The target is RutR, a TetR-family transcriptional regulator of pyrimidine catabolism from Gammaproteobacteria.

Target sequence: MAERAGVSKTNLLYYYPSKEALYVAVLQQILAIWLAPLKAFREDISPLVAIREYIRLKLEVSRDHPQASKLFCLEMLQGAPLLMGELTGDLKALVDEKSAIVSGWIDRGKLAPVDPQHLIFMIWATTQHYADFATQVEAVTGATLQDAAFFEQTVDNVQRMIIEGIRVR

Starting minibinder sequence: MRIVRRWFEDDKEKVILYDDITGKYIKFIQRGNEVVMFVSDDEDDPGTELDDIDFDDDLEALLALVLKELAEN

This is the structural model for those sequences.
Amino acid sequence: MAERAGVSKTNLLYYYPSKEALYVAVLQQILAIWLAPLKAFREDISPLVAIREYIRLKLEVSRDHPQASKLFCLEMLQGAPLLMGELTGDLKALVDEKSAIVSGWIDRGKLAPVDPQHLIFMIWATTQHYADFATQVEAVTGATLQDAAFFEQTVDNVQRMIIEGIRVR
Amino acid sequence: MRIVRRWFEDDKEKVILYDDITGKYIKFIQRGNEVVMFVSDDEDDPGTELDDIDFDDDLEALLALVLKELAEN
């Protein structure tokens, strides 16, 4: 008698069997949202236009998903105990792909020389600050990215400062 | 993910979310940083409490905020 007594449908009742399992699933969704602007980064348009647009998209993620950004940041600060596989896998692969695009632009004289990984990290650090440290931003300025005028001011300033550092002279 | 229902009862917020990927309802009751979470197959069923006694309470509160944020976008 090899009948599975009453268990064939019970595994459907255990999706998210723990808070940690739900937390990991949420972190994976956040990572997908966070990486979407970088995946949209394209080789076939003007380098400065592409980078300017990437910065805006990153700030939109910070504006629209500030709590998700903070949760991701907390995971990173703890040494990525749950997401290290994604960091060394899909995230690293995507960064390598987009770094190669930036290297190609530099080699063709379209951008000033810069290490592409440091450029990407600088864009992440400057755009994510407004979500991850929104408390500090609000304490200093009285605003967050939820304020439309402050959002546009932020985009303009971050774009200008980064672009002037990589523009061919 | 989407908000099915969100209301206040006494000084507690009650939220029911539907996760389109898994087909599950995620339900939580929250007062400040105190959160209790449940997973269910039906909107009306109380479901199964997620009870990880070692899970950080402050992390759980942030997780609840993130779940609501994901459902709103």
């Amino acid at each position: 008698m090899a009948e599975r007594a009453g268990v064939s449908k019970t595994n459907l009742l255990y999706y998210y069997p723990s808070k940690e399992a739900l937390y990991v699933a949420v972190l994976q969704q956040i990572l997908a949202i966070w990486l979407a602007p970088l995946k949209a980064f394209r080789e076939d348009i003007s380098p400065l236009v592409a980078i300017r647009e990437y910065i805006r998209l990153k700030l939109e993620v910070s504006r629209d998903h500030p709590q998700a950004s903070k949760l991701f940041c907390l995971e990173m600060l703890q040494g990525a105990p749950l997401l290290m596989g994604e960091l060394t896998g899909d995230l690293k692969a995507l960064v390598d792909e987009k770094s190669a695009i930036v290297s190609g632009w530099i080699d063709r004289g379209k951008l000033a020389p810069v290490d592409p990984q440091h450029l990407i990290f600088m864009i992440w650090a400057t755009t994510q600050h407004y979500a991850d440290f929104a408390t500090q931003v609000e304490a200093v300025t009285g605003a967050t990215l939820q304020d439309a005028a402050f959002f546009e001011q932020t985009v303009d300033n971050v774009q200008r400062m980064i672009i002037e550092g990589i523009r061919v002279r | 993910m989407r908000i099915v229902r969100r209301w206040f009862e006494d000084d507690k917020e009650k939220v029911i979310l539907y996760d389109d990927i898994t087909g599950k309802y995620i339900k939580f009751i929250q007062r400040g940083n105190e959160v209790v979470m449940f997973v269910s197959d039906d909107e009306d069923d109380p479901g199964t409490e997620l009870d990880d006694i070692d899970f950080d309470d402050d992390l759980e509160a942030l997780l609840a905020l993130v779940l609501k944020e994901l459902a709103e976008n």

Nothing was measured experimentally; all structures and effects on binding are model predictions.

The first mutant combines V39→W and E69→V, and according to the model it likely binds far more weakly than the starting design, the initial reference. Binder V39 lies against target Y16, while E69 hydrogen-bonds to the backbone of target Q67 and A68. The mutant cannot be placed reliably. Either tryptophan's bulk or the removal of those hydrogen bonds could be responsible.

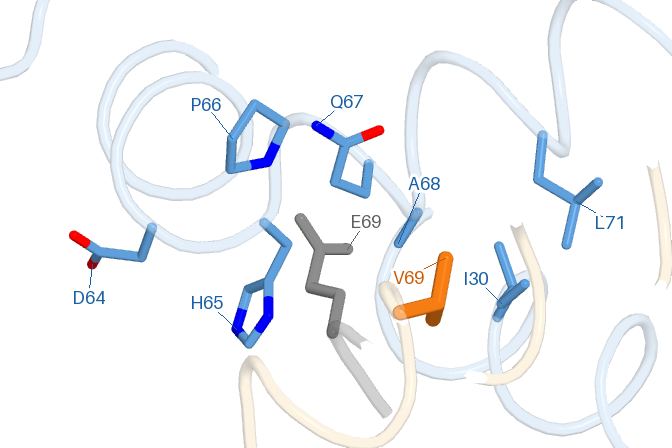
Binder E69→V near target H65, P66, Q67 and A68, with the old side chain gray, the new one orange and target residues blue. Each close-up shows one of several predicted models, with close polar atoms joined by dashes; only those that persist from model to model count as bonds in the text.

The pair I26→A and F55→W is predicted to impair binding severely. In the reference, I26 contacts target L22, and loop residue F55 covers target K19, E20 and Y23. No dependable complex emerges for the mutant. Alanine may leave a cavity, or tryptophan may exceed the available space.

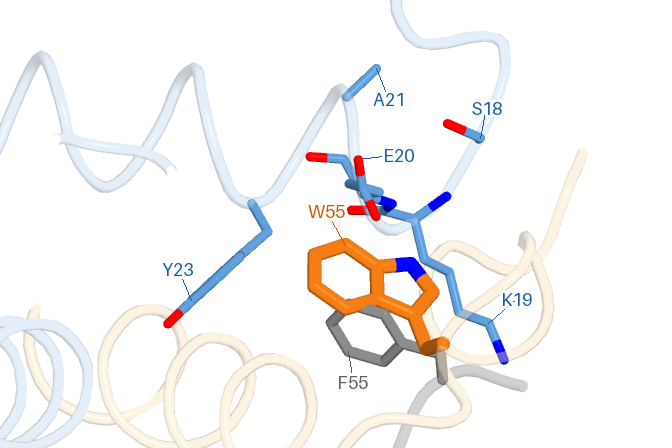
Binder F55→W, overlaid on the reference pose, beside target K19, E20 and Y23.

For E60→S with L62→T, the predicted change in binding is negligible, and the reference is retained. On the binder helix, serine replaces a salt bridge to target K19 with a hydrogen bond, while threonine only grazes target L71, where leucine rested. New contacts from binder V35 and M37 to target K19 may offset the lost packing.

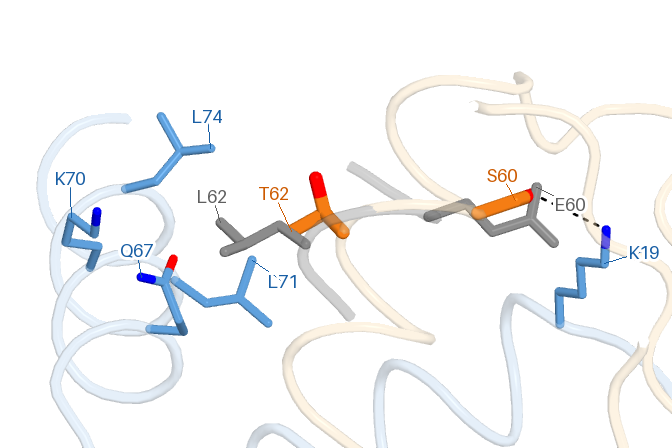
Binder E60→S and L62→T with target K19 and L71.

Carrying K24→M and L63→Y, the binder is expected to be much weaker than the reference. Strand residue K24 originally touches target Y15, and helix residue L63 nestles among target L22, Y23 and V26. The mutant's placement is uncertain, and this pair alone cannot show which substitution matters.

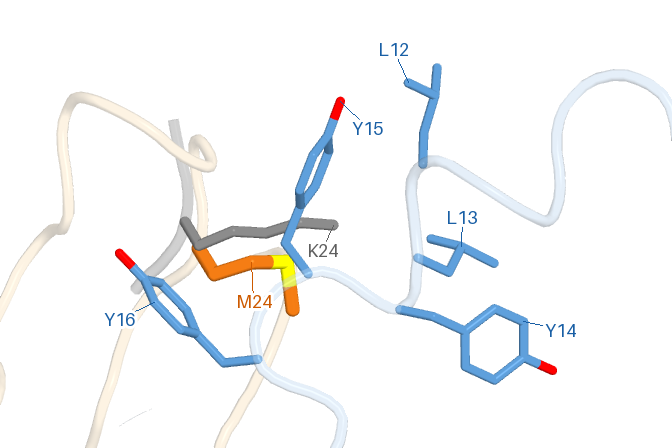
Binder K24→M, overlaid on the reference pose, near target L12, Y15 and Y16.

Computed against the reference, L63→Y alone is strongly negative for binding, again without a reliable complex. It is therefore sufficient to account for the preceding loss. The hydrophobic patch formed by target L22, Y23 and V26 apparently accommodates leucine but not a larger, rigid ring bearing a hydroxyl.

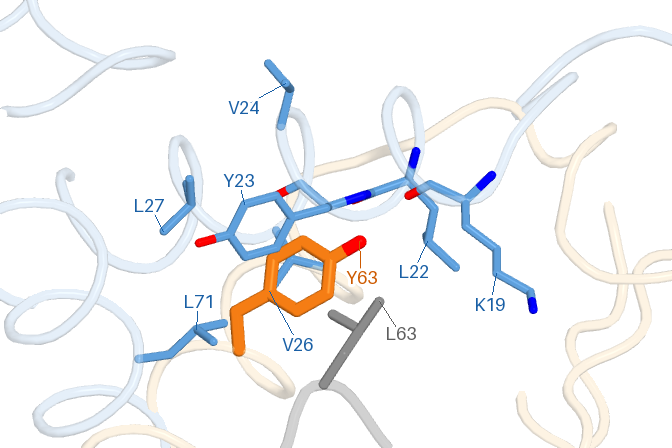
Binder L63→Y, overlaid on the reference pose, among target L22, Y23 and V26.

The model indicates that L67→I likely diminishes binding greatly. Binder L67 meets target L22 and V26, whereas the mutant has no well-defined binding mode. Because size and hydrophobicity barely change, shape is the probable cause: isoleucine branches closer to the backbone and may fit this helical position poorly.

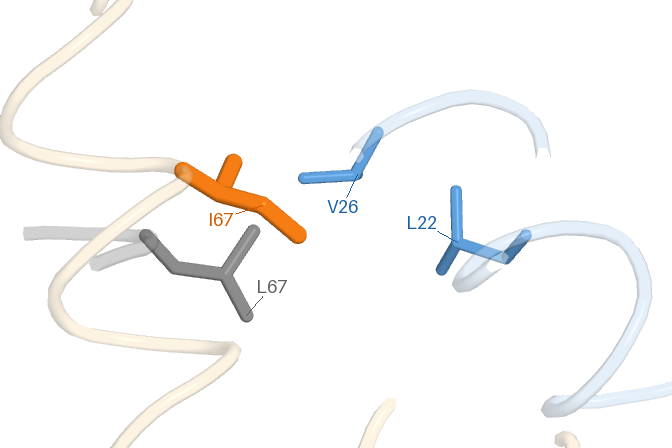
Binder L67→I beside target L22 and V26.

The substitution D58→Y impairs predicted binding. Helix residue D58 has no persistent target contact, and tyrosine merely brushes target K70. Meanwhile, binder D52 loses its packing against target K19 and sits near the similarly charged target E20, suggesting an indirect penalty from repulsion.

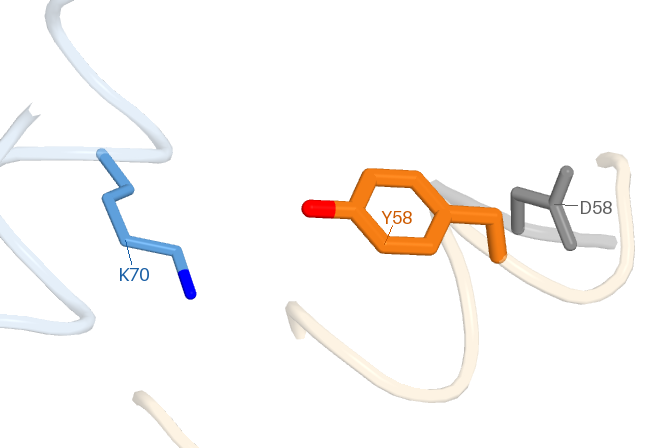
Binder D58→Y near target K70.

For I21→V with E60→A, the predicted change in binding is an increase, and this mutant becomes the reference. Neither residue at binder position 21 steadily touches the target. Alanine gives up the salt bridge to target K19 but stays in contact, while that lysine gains packing from binder M37 and a backbone hydrogen bond from binder L50. A smaller side chain may let the lysine settle better, although neither substitution is tested alone.

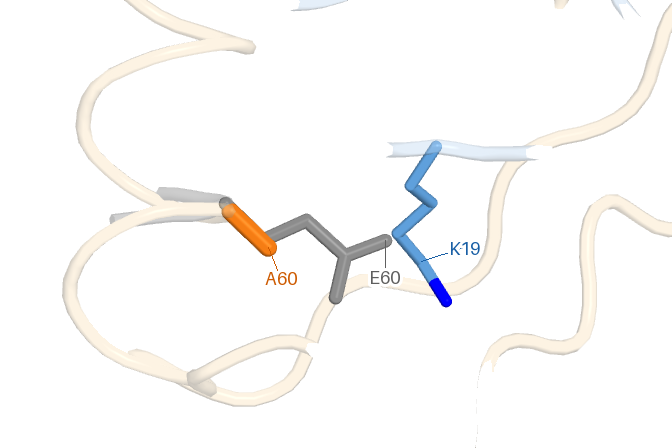
Binder E60→A beside target K19.

With T48→V, the binder is predicted to be weaker than the reference. Loop residue T48 has no consistent partner, whereas valine reaches target K9 and L13. However, L50 loses its hydrogen bond to target K19, V39 leaves target Y16, and D52 leaves target S18. These losses appear to outweigh the added hydrophobic contact.

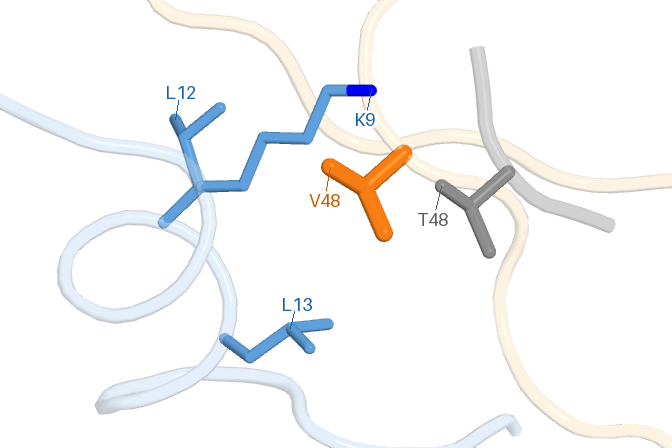
Binder T48→V with target K9, L12 and L13.

In the computed comparison, T22→S together with T48→V is positive for binding, and both enter the reference. Serine keeps threonine's contacts with target Y15 and Y16. Valine now engages target L12 as well as K9 and L13, and the hydrogen bond from binder L50 survives. Since valine alone is unfavorable, the smaller serine plausibly lets both loops seat together.

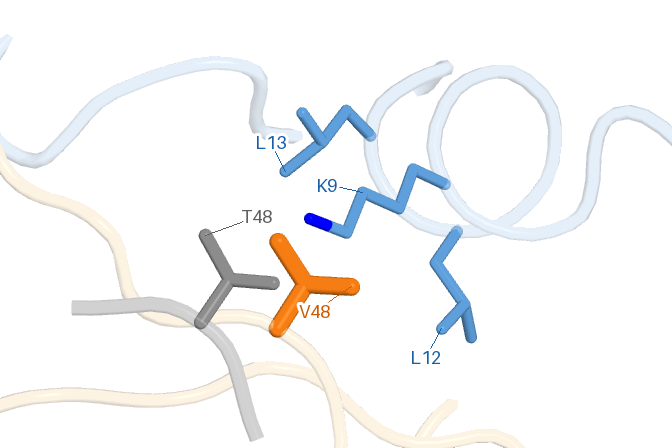
Binder T48→V in the double mutant, facing target K9, L12 and L13.

By the model's account, A60→V with L70→F likely diminishes binding sharply. Valine contacts target K19 more fully than alanine, and phenylalanine extends beyond leucine's partner, target Q29, to V26, I30 and I33. Yet L50 loses its hydrogen bond to target K19, and L67 and E69 lose packing on target V26 and P66, respectively. The added bulk may displace the helix.

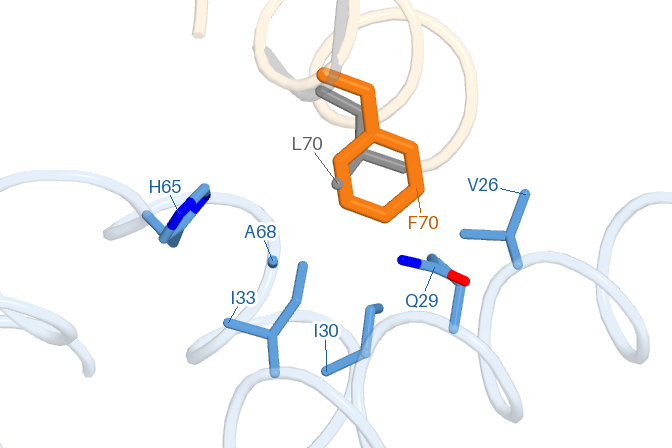
Binder L70→F among target V26, Q29, I30 and I33.

Combining D52→K and L65→N greatly impairs modelled binding. In the reference, D52 forms a salt bridge with target K19 and hydrogen-bonds to the backbone of target K19 and E20, while L65 rests on target Q67. The mutant yields no trustworthy arrangement. Charge reversal is a plausible cause, since lysine cannot accept those bonds, but the asparagine may also contribute.

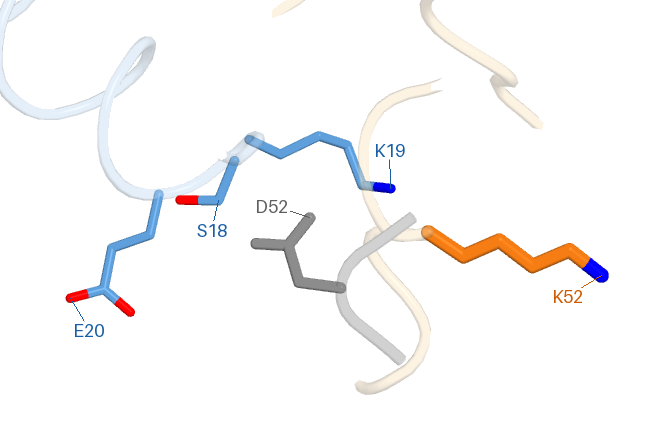
Binder D52→K, overlaid on the reference pose, near target S18, K19 and E20.

The predicted effect of K24→Q is an increase in binding, and the substitution joins the reference. Binder K24 by now only skims target N11 and L12, whereas glutamine hydrogen-bonds to the backbone of target L12. Binder V21 and V39 also gain contact with target Y15 and Y16, respectively. The shorter, neutral amide appears to anchor this edge of the interface.

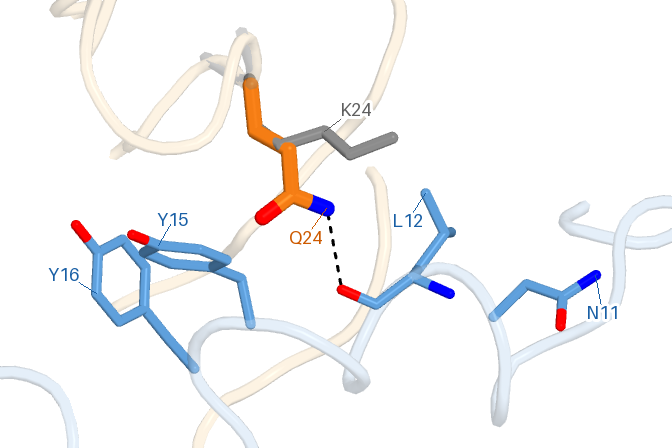
Binder K24→Q with target N11, L12, Y15 and Y16.

Bearing L65→F and N73→H, the binder is expected to be far weaker than the reference. Binder L65 contacts target Q67, and the terminal N73 hydrogen-bonds to the backbone of target D64 while touching target H65. The model cannot position the mutant with confidence; either ring may fit poorly here.

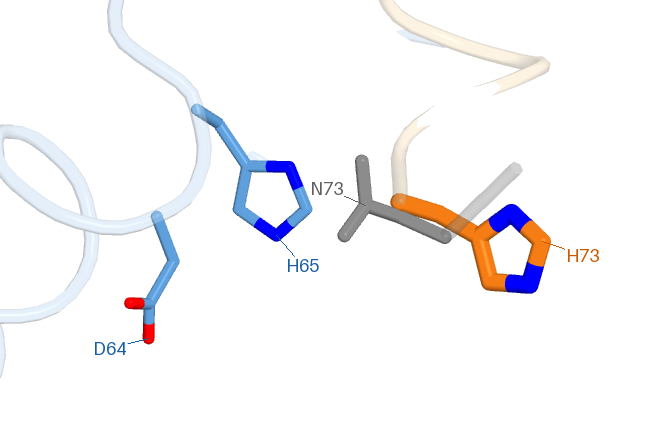
Binder N73→H beside target D64 and H65.

Computed against the reference, L50→A with L67→Y is strongly negative for binding. Binder L50 lies along target S18 and K19, and L67 meets target L22; the mutant's contacts are unresolved. Alanine probably removes useful packing, while tyrosine may crowd a position where even isoleucine is disfavored.

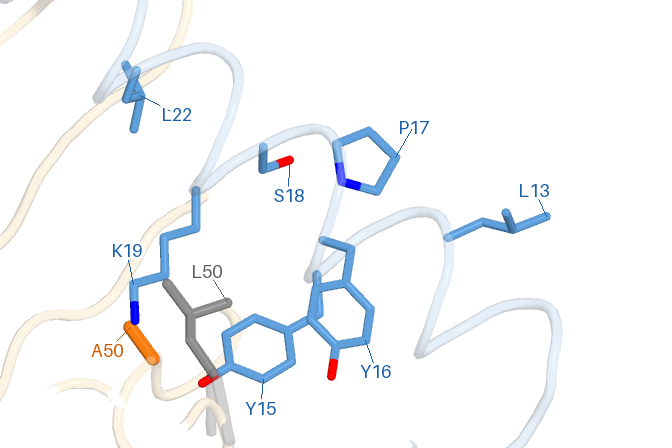
Binder L50→A near target Y16, S18 and K19.

The model suggests that L65→P with L70→P likely diminishes binding drastically. The leucines contact target Q67 and Q29, respectively, and no credible complex remains after their replacement. Proline lacks the backbone amide hydrogen that helices rely on, so distortion of the binder helix is a reasonable explanation.

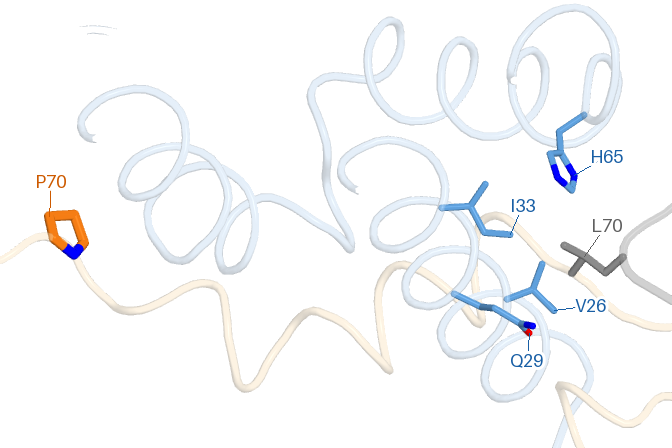
Binder L70→P, overlaid on the reference pose, near target V26, Q29 and I33.

The pair V48→T and L65→G markedly impairs predicted binding and leaves the binder's position uncertain. Threonine restores a hydroxyl where valine meets target K9, L12 and L13. Glycine removes the side chain touching target Q67 and may loosen the helix. Their contributions cannot be separated.

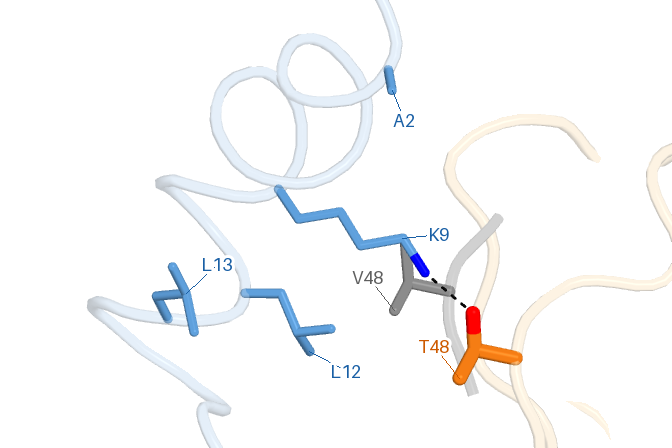
Binder V48→T with target K9, L12 and L13.

For S22→V with Q24→T, the predicted change in binding is a large decrease. Valine retains serine's contacts with target Y15 and Y16, but threonine exchanges the hydrogen bond to target L12 for contact with target Y16. Binder L50 also loses its hydrogen bond to target K19. Threonine may be too short to replace glutamine, and valine may reintroduce crowding at binder position 22.

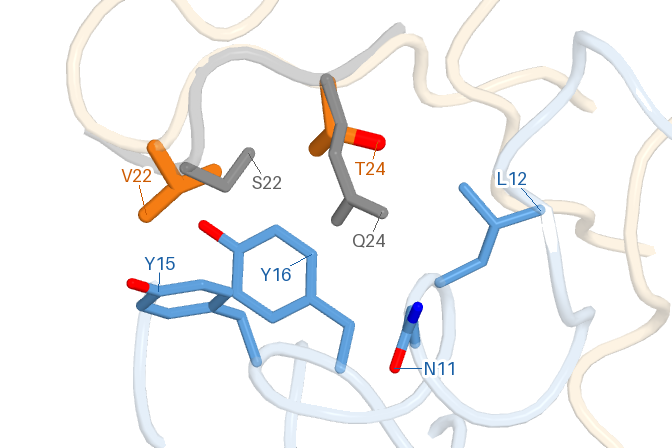
Binder S22→V and Q24→T with target L12, Y15 and Y16.

The best design carries I21→V, T22→S, K24→Q, T48→V and E60→A, and is predicted to bind far better than the starting design.

Final sequence: MRIVRRWFEDDKEKVILYDDVSGQYIKFIQRGNEVVMFVSDDEDDPGVELDDIDFDDDLAALLALVLKELAEN

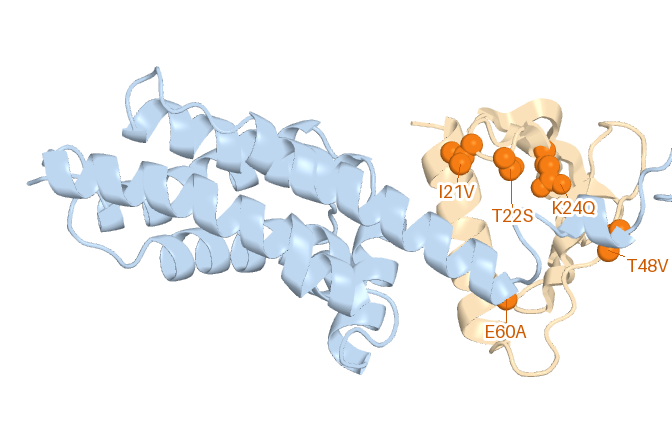
The final complex, with the target pale blue, the binder pale orange and side chains that differ from the start as orange spheres.

The predictions favor a binder helix that presents aliphatic L63, V66 and L67 to the hydrophobic surface around target L22, Y23, V26 and I30, with leucine specifically preferred at binder positions 63 and 67. Binder I26, V39, L50, F55, L65 and L70 supply further nonpolar packing, while D52, E69 and N73 hydrogen-bond to the target backbone, although these positions are tested only in pairs.

Near target L12, Y15 and Y16, the model favors glutamine at binder position 24 and a small serine at 22, with valine at 48 helpful only alongside that serine. Around target K19, it favors designs that keep an acidic D52 and the L50 backbone hydrogen bond, while alanine suffices at binder position 60. The predictions argue against larger aromatic residues at packed positions, proline or glycine in the helix, and a positive charge at binder position 52. Added contact does not improve predicted binding when it comes at the expense of the hydrogen bond from binder L50.